# Editing a minibinder against a Pantoea DUF4222 protein

An aspartate stands out on the first helix of the target, a DUF4222 domain-containing protein from Pantoea: it offers a charged hydrogen-bond acceptor just beside a patch of leucines.

Target sequence: MTKETDRLSQALLRRHGIGVRQKRIHFRGRDLLFQLRNARYDVFNGDRCIATVETNNIHDAIKQFKALDTPVEK

Starting minibinder, 88 residues: SERLIRRMLRLARSLSPPNRKVVQFVADLARNPNMASDAAADHGARVFRVIIREAGKRNPAILRTGERLRALVIRRLRRARAARRASQ

Predicted structure:
Amino acid sequence: MTKETDRLSQALLRRHGIGVRQKRIHFRGRDLLFQLRNARYDVFNGDRCIATVETNNIHDAIKQFKALDTPVEK
Amino acid sequence: SERLIRRMLRLARSLSPPNRKVVQFVADLARNPNMASDAAADHGARVFRVIIREAGKRNPAILRTGERLRALVIRRLRRARAARRASQ
């Protein structure tokens, strides 16, 4: 184990949003919290968990959630 | 295969927290190569190689298993990218 590999790993994780523990976004009039737990994100609206997305990349988690939350066209 | 991914994740338990997170990211890519941008995937594969070579000095199983997982991920990323280009 070396400090050099730790530094490289931290830079990767930070640059691409990998393993980000929490992230708040505003989407369709809601303030949503993405909380990382066990390599997946729980998505909260207030205290209510409204979705779970299996990824540890916050950018991908947001993308997947937005796709799931798309209104059905009639 | 899932067996290879699970073995690598077990071996990664001995790594520092940031290195474990990179290994988890690579495992996630093996399961779904479209879950991350091409830039993130390529960067992650490069850092992963450094991790398994360094940790492999003390635990050769990390290097052997890691190289197998890396090869799988590279193959699946190439396949996924080719499929996306063909659908444009």

All structures here are computed, as is every verdict on whether an edit helps, hurts or leaves binding alone; nothing is measured. Each variant is built on the template, meaning the best design so far. Residues belong to the binder unless marked as the target's.

## Variant 1: p.Ser16Asn + p.Phe25Leu + p.Gly44Gln

Loop residue Ser16 hydrogen-bonds to that aspartate, target Asp6. Phe25 in helix 2 rests against target Ile18, and Gly44 in helix 3 grazes target Leu12.

The variant scores far below the template, and no reliable complex emerges. A disturbed serine bond or crowding at position 44 could be responsible, but the edits cannot be separated.

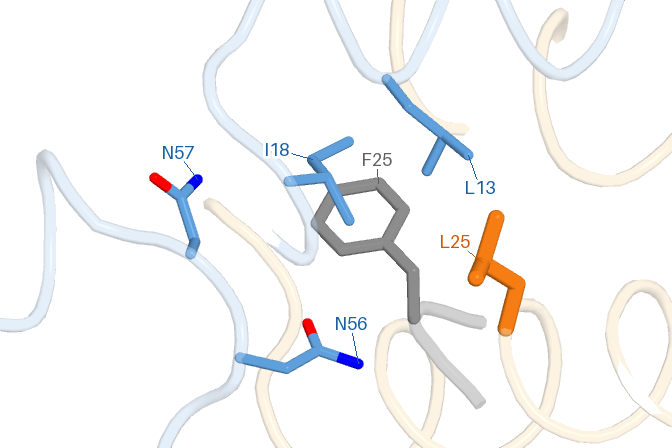
p.Phe25Leu overlaid on the template's pose near target Leu13, Ile18, Asn56 and Asn57, with the old side chain gray, the new one orange and target residues blue. Only one of the repeated predictions is pictured each time, with dashes for its possible hydrogen bonds; the description keeps to bonds found in a majority of the models.

## Variant 2: p.Ala39Gly + p.Glu54Arg

In helix 3, Ala39 only brushes target His16, while Glu54 lies against target Thr5.

The predicted effect is neutral, so the template stays. Gly39 remains marginal, and Arg54 reaches target Thr2 as well as Thr5. Tolerance of a charge reversal suggests that charge matters little beside these uncharged threonines.

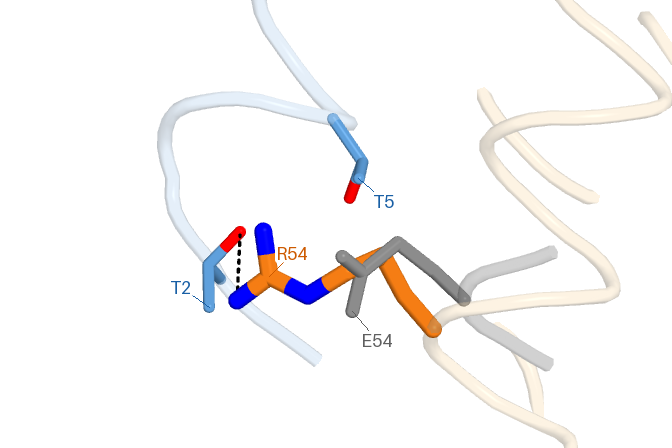
p.Glu54Arg beside target Thr2 and Thr5.

## Variant 3: p.Ser16Met + p.Lys21Ile

Ser16 bonds to target Asp6, and Lys21 in helix 2 leans on target Leu13.

This pair underperforms badly in silico, leaving the binder without a trustworthy placement. Methionine has no hydroxyl to offer the carboxylate, a plausible cause, although the isoleucine may contribute.

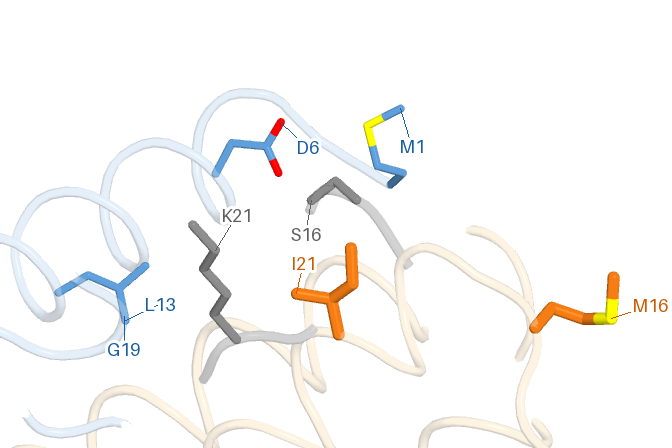
p.Ser16Met + p.Lys21Ile overlaid on the template's pose, with target Met1, Asp6, Leu13 and Gly19.

## Variant 4: p.Phe25His + p.Met35Ala

Phe25 covers target Ile18, and loop residue Met35 sits against target Thr55.

The variant scores about level with the template and is not kept. His25 retains the Ile18 contact and hydrogen-bonds to target Asn56, while the Ala35 backbone bonds to target Thr55 and Asn56. New polar contacts may offset the lost hydrophobic surface.

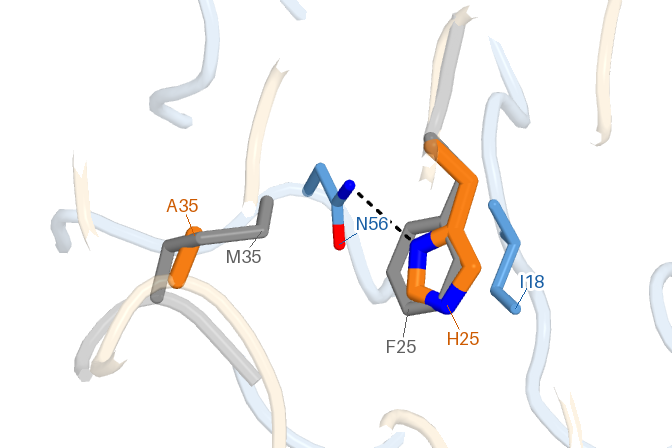
p.Phe25His + p.Met35Ala with target Ile18 and Asn56, the old binder overlaid on the new pose.

## Variant 5: p.Lys21Gln + p.Met35Leu

Lys21 contacts target Leu13, and Met35 contacts target Thr55.

Predicted binding is essentially unchanged, and the template stands. Gln21 still meets Leu13, while Leu35 fits against target Thr55 and Asn56 and bonds to Thr55 through its backbone. Val50 picks up target Leu8. Both replacements seem to do much the same job as the originals.

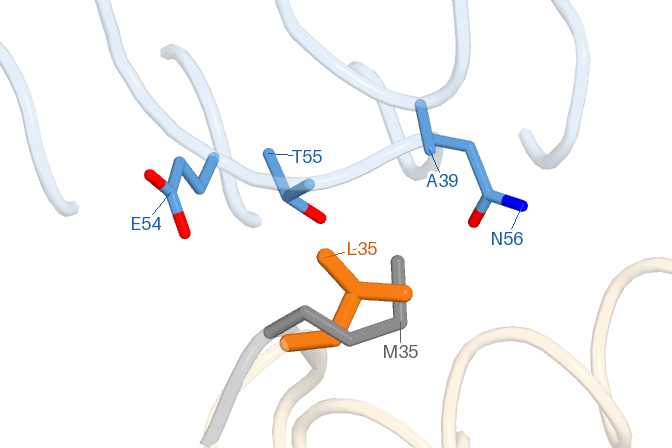
p.Met35Leu near target Thr55 and Asn56, the old binder overlaid on the new pose.

## Variant 6: p.Ser16Met + p.Asn34His

Both positions are in loops: Ser16 bonds to target Asp6, whereas Asn34 has no consistent partner on the target.

The result is a far poorer predicted binder with no dependable docking. Since Asn34 has no steady contact to lose, suspicion falls mainly on removing the serine.

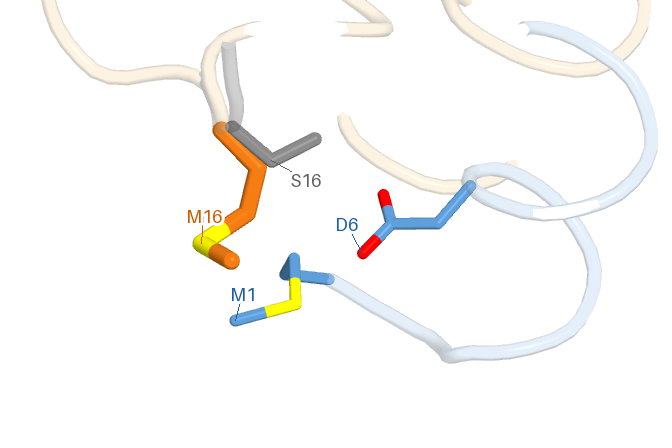
p.Ser16Met overlaid on the template's pose beside target Met1 and Asp6.

## Variant 7: p.Lys21Asn + p.Asp28Tyr + p.Glu54Ser

Lys21 touches target Leu13, Asp28 in helix 2 hydrogen-bonds to target Asn56, and Glu54 touches target Thr5.

The predicted effect is strongly negative, and the complex is too uncertain to read. Shorter side chains at 21 and 54 may give up packing, or tyrosine may be too bulky at 28.

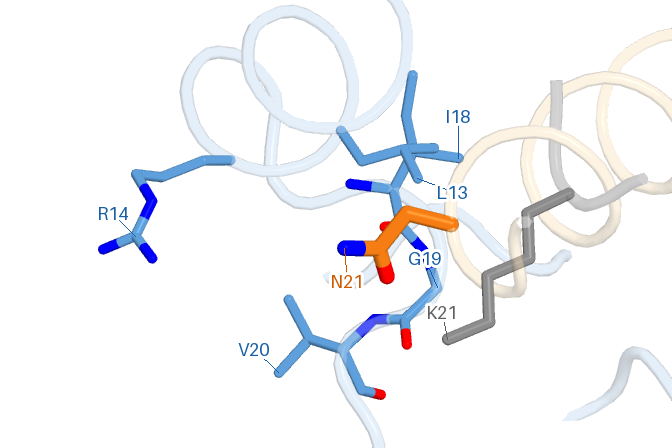
p.Lys21Asn overlaid on the template's pose near target Leu13, Ile18 and Gly19.

## Variant 8: p.Pro18Ser

Pro18, early in helix 2, nestles against target Asp6 and Gln10.

The variant performs on a par with the template in silico and is set aside. Ser18 hydrogen-bonds to target Asp6 and Val50 gains target Leu8, but Asn19 loses its own bond to Asp6. One donor apparently just replaces another.

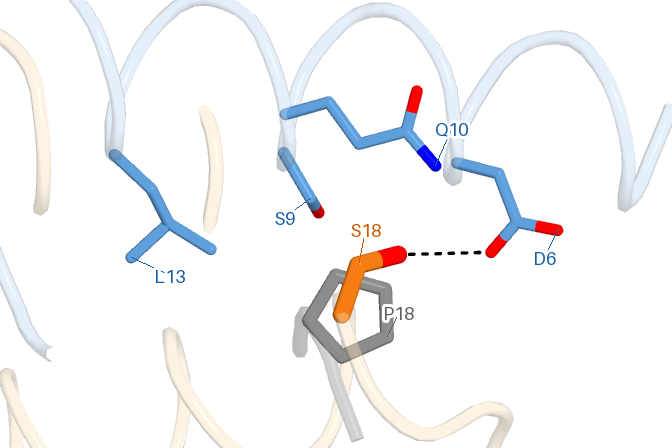
p.Pro18Ser with target Asp6, Ser9, Gln10 and Leu13.

## Variant 9: p.Lys21Val + p.Asp28Asn

Lys21 lies on target Leu13, and Asp28 bonds to target Asn56.

The prediction hardly moves, so neither edit is kept. Val21 preserves the Leu13 contact, Asn28 merely skims target Ala39 and Asn56, and Val50 meets target Leu8. Neither the lysine's charge nor the Asp28 bond looks essential.

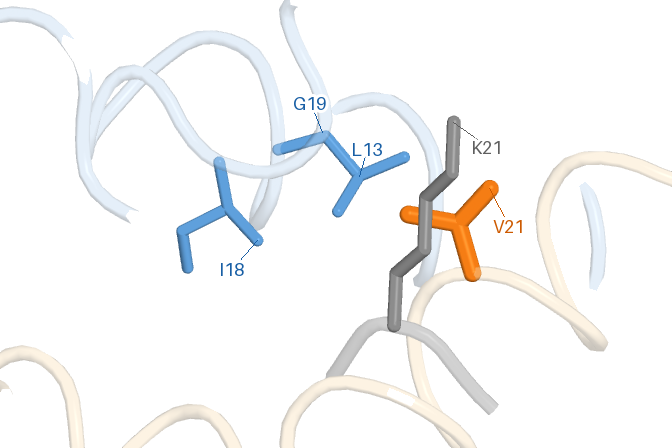
p.Lys21Val with target Leu13, Ile18 and Gly19.

## Variant 10: p.Ser16Met + p.Ala40Thr

Ser16 donates its hydrogen bond to target Asp6, and Ala40 in helix 3 tucks against target His16.

This variant scores far below the template and finds no credible binding mode. Every Ser16 replacement so far fares similarly, which implicates the serine, though it is never edited alone. Branched threonine could also crowd the histidine.

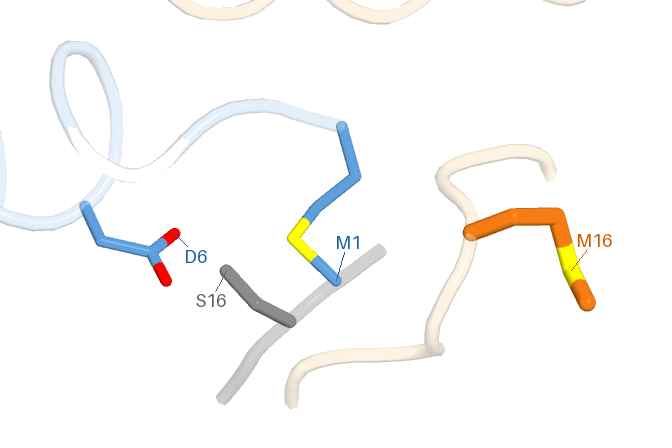
p.Ser16Met near target Met1 and Asp6, overlaid on the template's pose.

## Variant 11: p.Ala40Leu + p.Ile51Val

Ala40 presents its methyl group to target His16, while Ile51, further along helix 3, just reaches target Ser9.

The pair underperforms heavily in silico, with no reliable geometry. Trimming a marginal isoleucine seems the milder change, so I suspect that leucine overfills the space at 40.

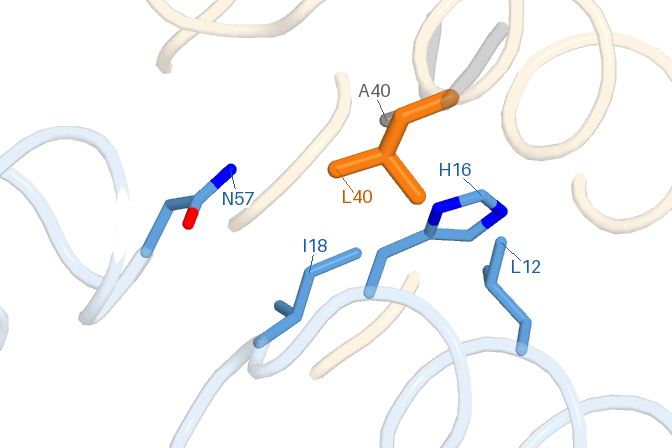
p.Ala40Leu overlaid on the template's pose among target Leu12, His16, Ile18 and Asn57.

## Variant 12: p.Lys21Gln

Lys21 runs alongside target Leu13.

On its own, this edit has a neutral predicted effect and is not adopted. Gln21 keeps the contact, and Val50 gains target Leu8. Glutamine's methylene groups can probably stand in for lysine's against the leucine.

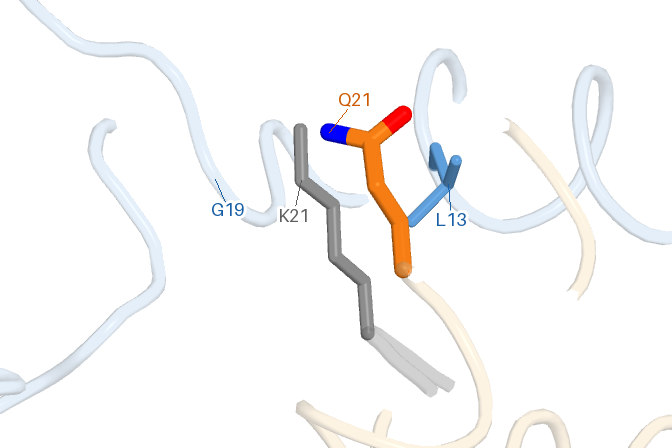
p.Lys21Gln beside target Leu13 and Gly19.

## Variant 13: p.Asn19Gln + p.Asp28Leu + p.Ala39Asp

Asn19 in helix 2 hydrogen-bonds to target Thr5, Asp6 and Ser9. Asp28 bonds to target Asn56, and Ala39 grazes target His16.

This is a far better predicted binder and becomes the template. Gln19 keeps the packing against target Thr5 but bonds only to Asp6. Leu28 settles on target Thr55 and Asn56, and Asp39 forms a salt bridge with target Arg15. Elsewhere, the Lys21 backbone bonds to target Asn56 and Glu54 to target Thr5, while Val22 leaves target Leu13.

Nonpolar cover for the target's loop and a complementary charge are both plausible benefits, but no single edit can take the credit.

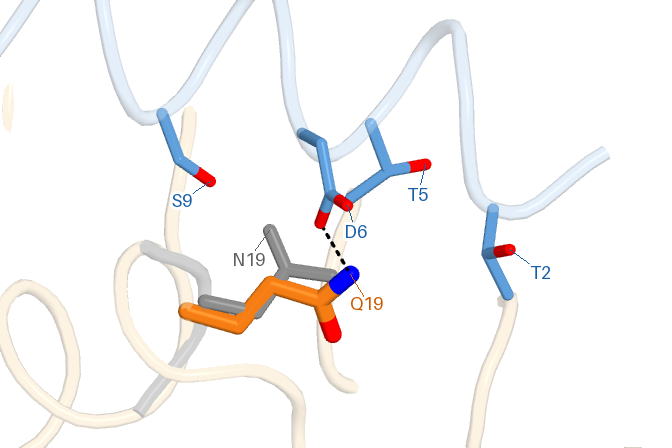
p.Asn19Gln with target Thr2, Thr5, Asp6 and Ser9.

## Variant 14: p.Lys21Thr + p.Val47Lys + p.Ile51Arg

Lys21 now engages target Leu13 and Asn56. In helix 3, Val47 sits among target Leu8, Ser9 and Leu12, and Ile51 rests on target Thr5.

The predicted effect is severely negative, and no convincing complex forms. Pushing a charged lysine into the leucine patch is a likely cost, though the other edits may add to it.

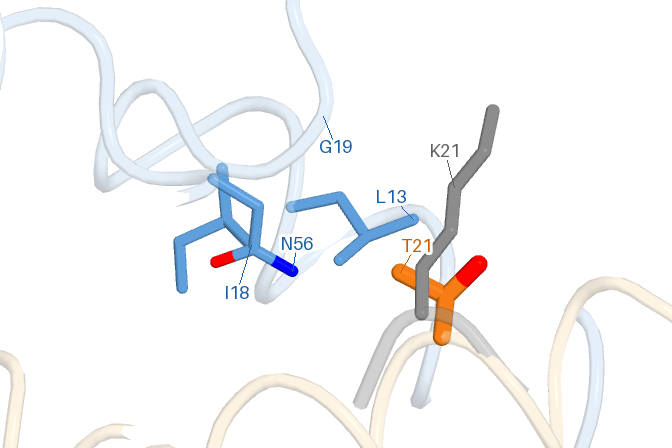
p.Lys21Thr overlaid on the template's pose near target Leu13, Ile18, Gly19 and Asn56.

## Variant 15: p.Pro18Ser + p.Lys57Pro

Pro18 contacts target Asp6 and Gln10, while Lys57 in helix 3 makes no lasting target contact.

The variant outperforms the template in silico, and both edits are carried forward. Ser18 bonds to target Asp6, Gln24 gains target Ala39, and the Met35 backbone bonds to target Asn57. Pro57 stays off the interface.

Unlike Asn19 in variant 8, Gln19 keeps its bond to the aspartate, so serine may now add a donor. The contacts do not reveal what the new proline contributes.

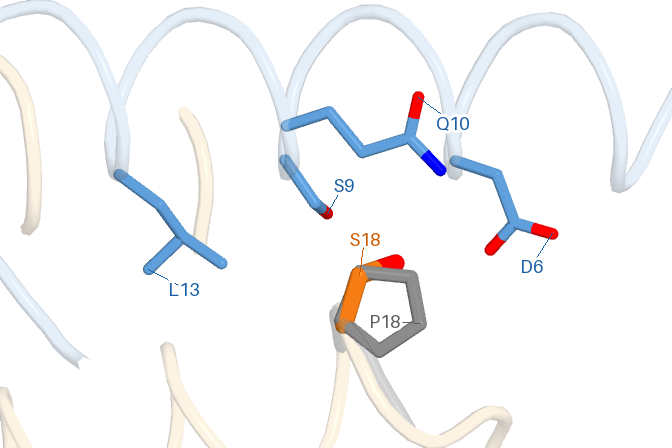
p.Pro18Ser facing target Asp6, Ser9, Gln10 and Leu13.

## Variant 16: p.Met35His + p.Asp39Ser + p.His43Phe

Met35 bonds through its backbone to target Asn57, and Asp39 now only brushes target Arg15 and His16. His43 in helix 3 presses against target Leu12 and His16, hydrogen-bonding to the latter.

The combination scores far below the template, with its placement unresolved. Phenylalanine keeps a ring but cannot make histidine's hydrogen bond, which may be the costliest of the three changes.

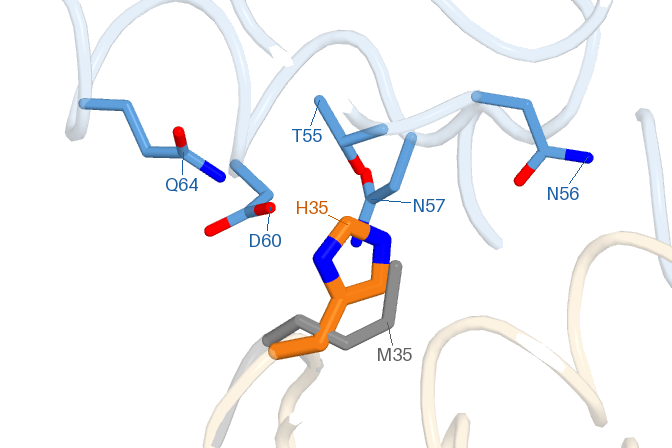
p.Met35His overlaid on the template's pose near target Thr55, Asn56, Asn57 and Asp60.

## Variant 17: p.Lys21Gln

Lys21 lies against target Leu13 and bonds to target Asn56 through its backbone alone.

The predicted effect is positive, making this the template. Gln21 retains both contacts and adds a side-chain hydrogen bond to Asn56, while Glu54 loses a bond to the backbone of target Thr2. The same edit is neutral in variant 12, so the intervening edits may have brought the two amides within reach.

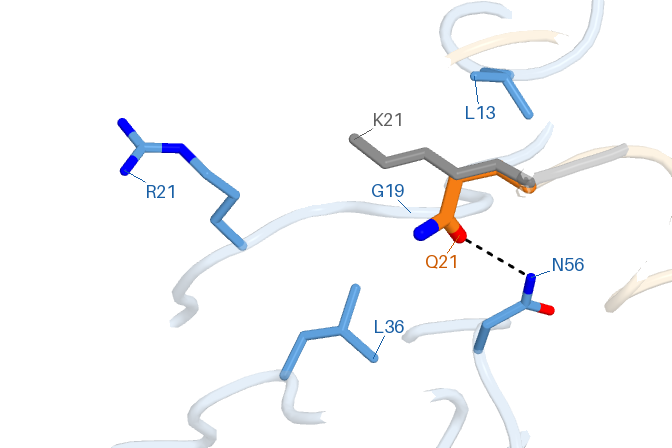
p.Lys21Gln with target Leu13, Gly19, Arg21, Leu36 and Asn56.

## Variant 18: p.Ala40Asn + p.Val47Met

Ala40 abuts target His16, and Val47 fits against target Leu8, Ser9 and Leu12.

The variant is a much poorer predicted binder and is dropped. Asn40 bonds to target Asp60, and Met47 shifts to target Leu12, Leu13 and His16. Val22 gains target Leu13 and Phe25 gains target Asn57, but Gln19 loses target Thr5 and Asp6, and Gln21 loses target Leu13. The larger side chains appear to push the binder out of register.

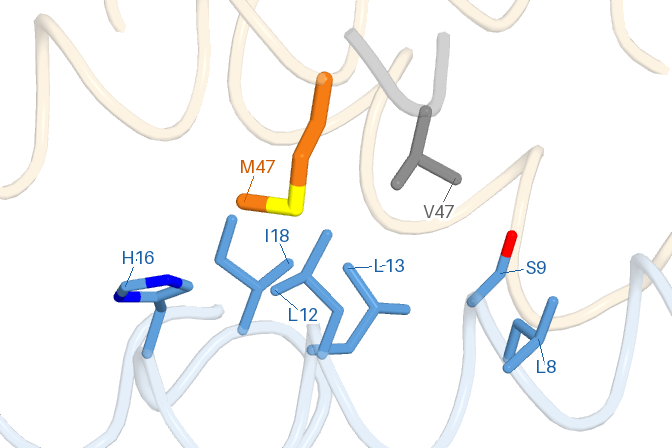
p.Val47Met among target Leu8, Ser9, Leu12, Leu13, His16 and Ile18.

## The best design and what the target favors

Variant 17 is the overall best, carrying p.Pro18Ser + p.Asn19Gln + p.Lys21Gln + p.Asp28Leu + p.Ala39Asp + p.Lys57Pro. It is a far better predicted binder than the start, with a confidently modelled interface.

Final sequence: SERLIRRMLRLARSLSPSQRQVVQFVALLARNPNMASDDAADHGARVFRVIIREAGPRNPAILRTGERLRALVIRRLRRARAARRASQ

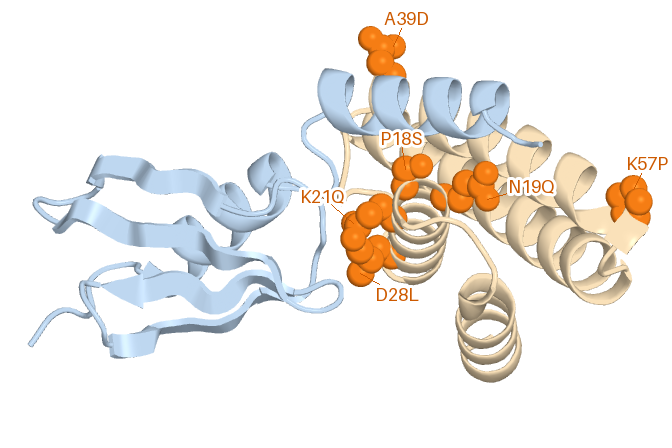
The whole final complex, with the target pale blue, the binder pale orange and side chains that differ from the start as orange spheres.

The predictions favor hydrogen-bond donors around target Asp6, supplied by Ser16, Ser18 and Gln19. Next to them, they favor compact nonpolar side chains on the target's helix: Val22 and Val47 by its Leu12, and Ala40 by its His16, where His43 adds a ring that can hydrogen-bond. On the target's loops, they favor a ring at 25 over its Ile18, leucine at 28 against its Thr55 and Asn56, and glutamine at 21 linking its Leu13 and Asn56.

Positions 35 and 54 accept some substitutions. The changes to avoid, each inferred from combined edits, are replacing Ser16, enlarging Ala40, putting a long or charged side chain at 47 and, more tentatively, removing the polar ring at 43.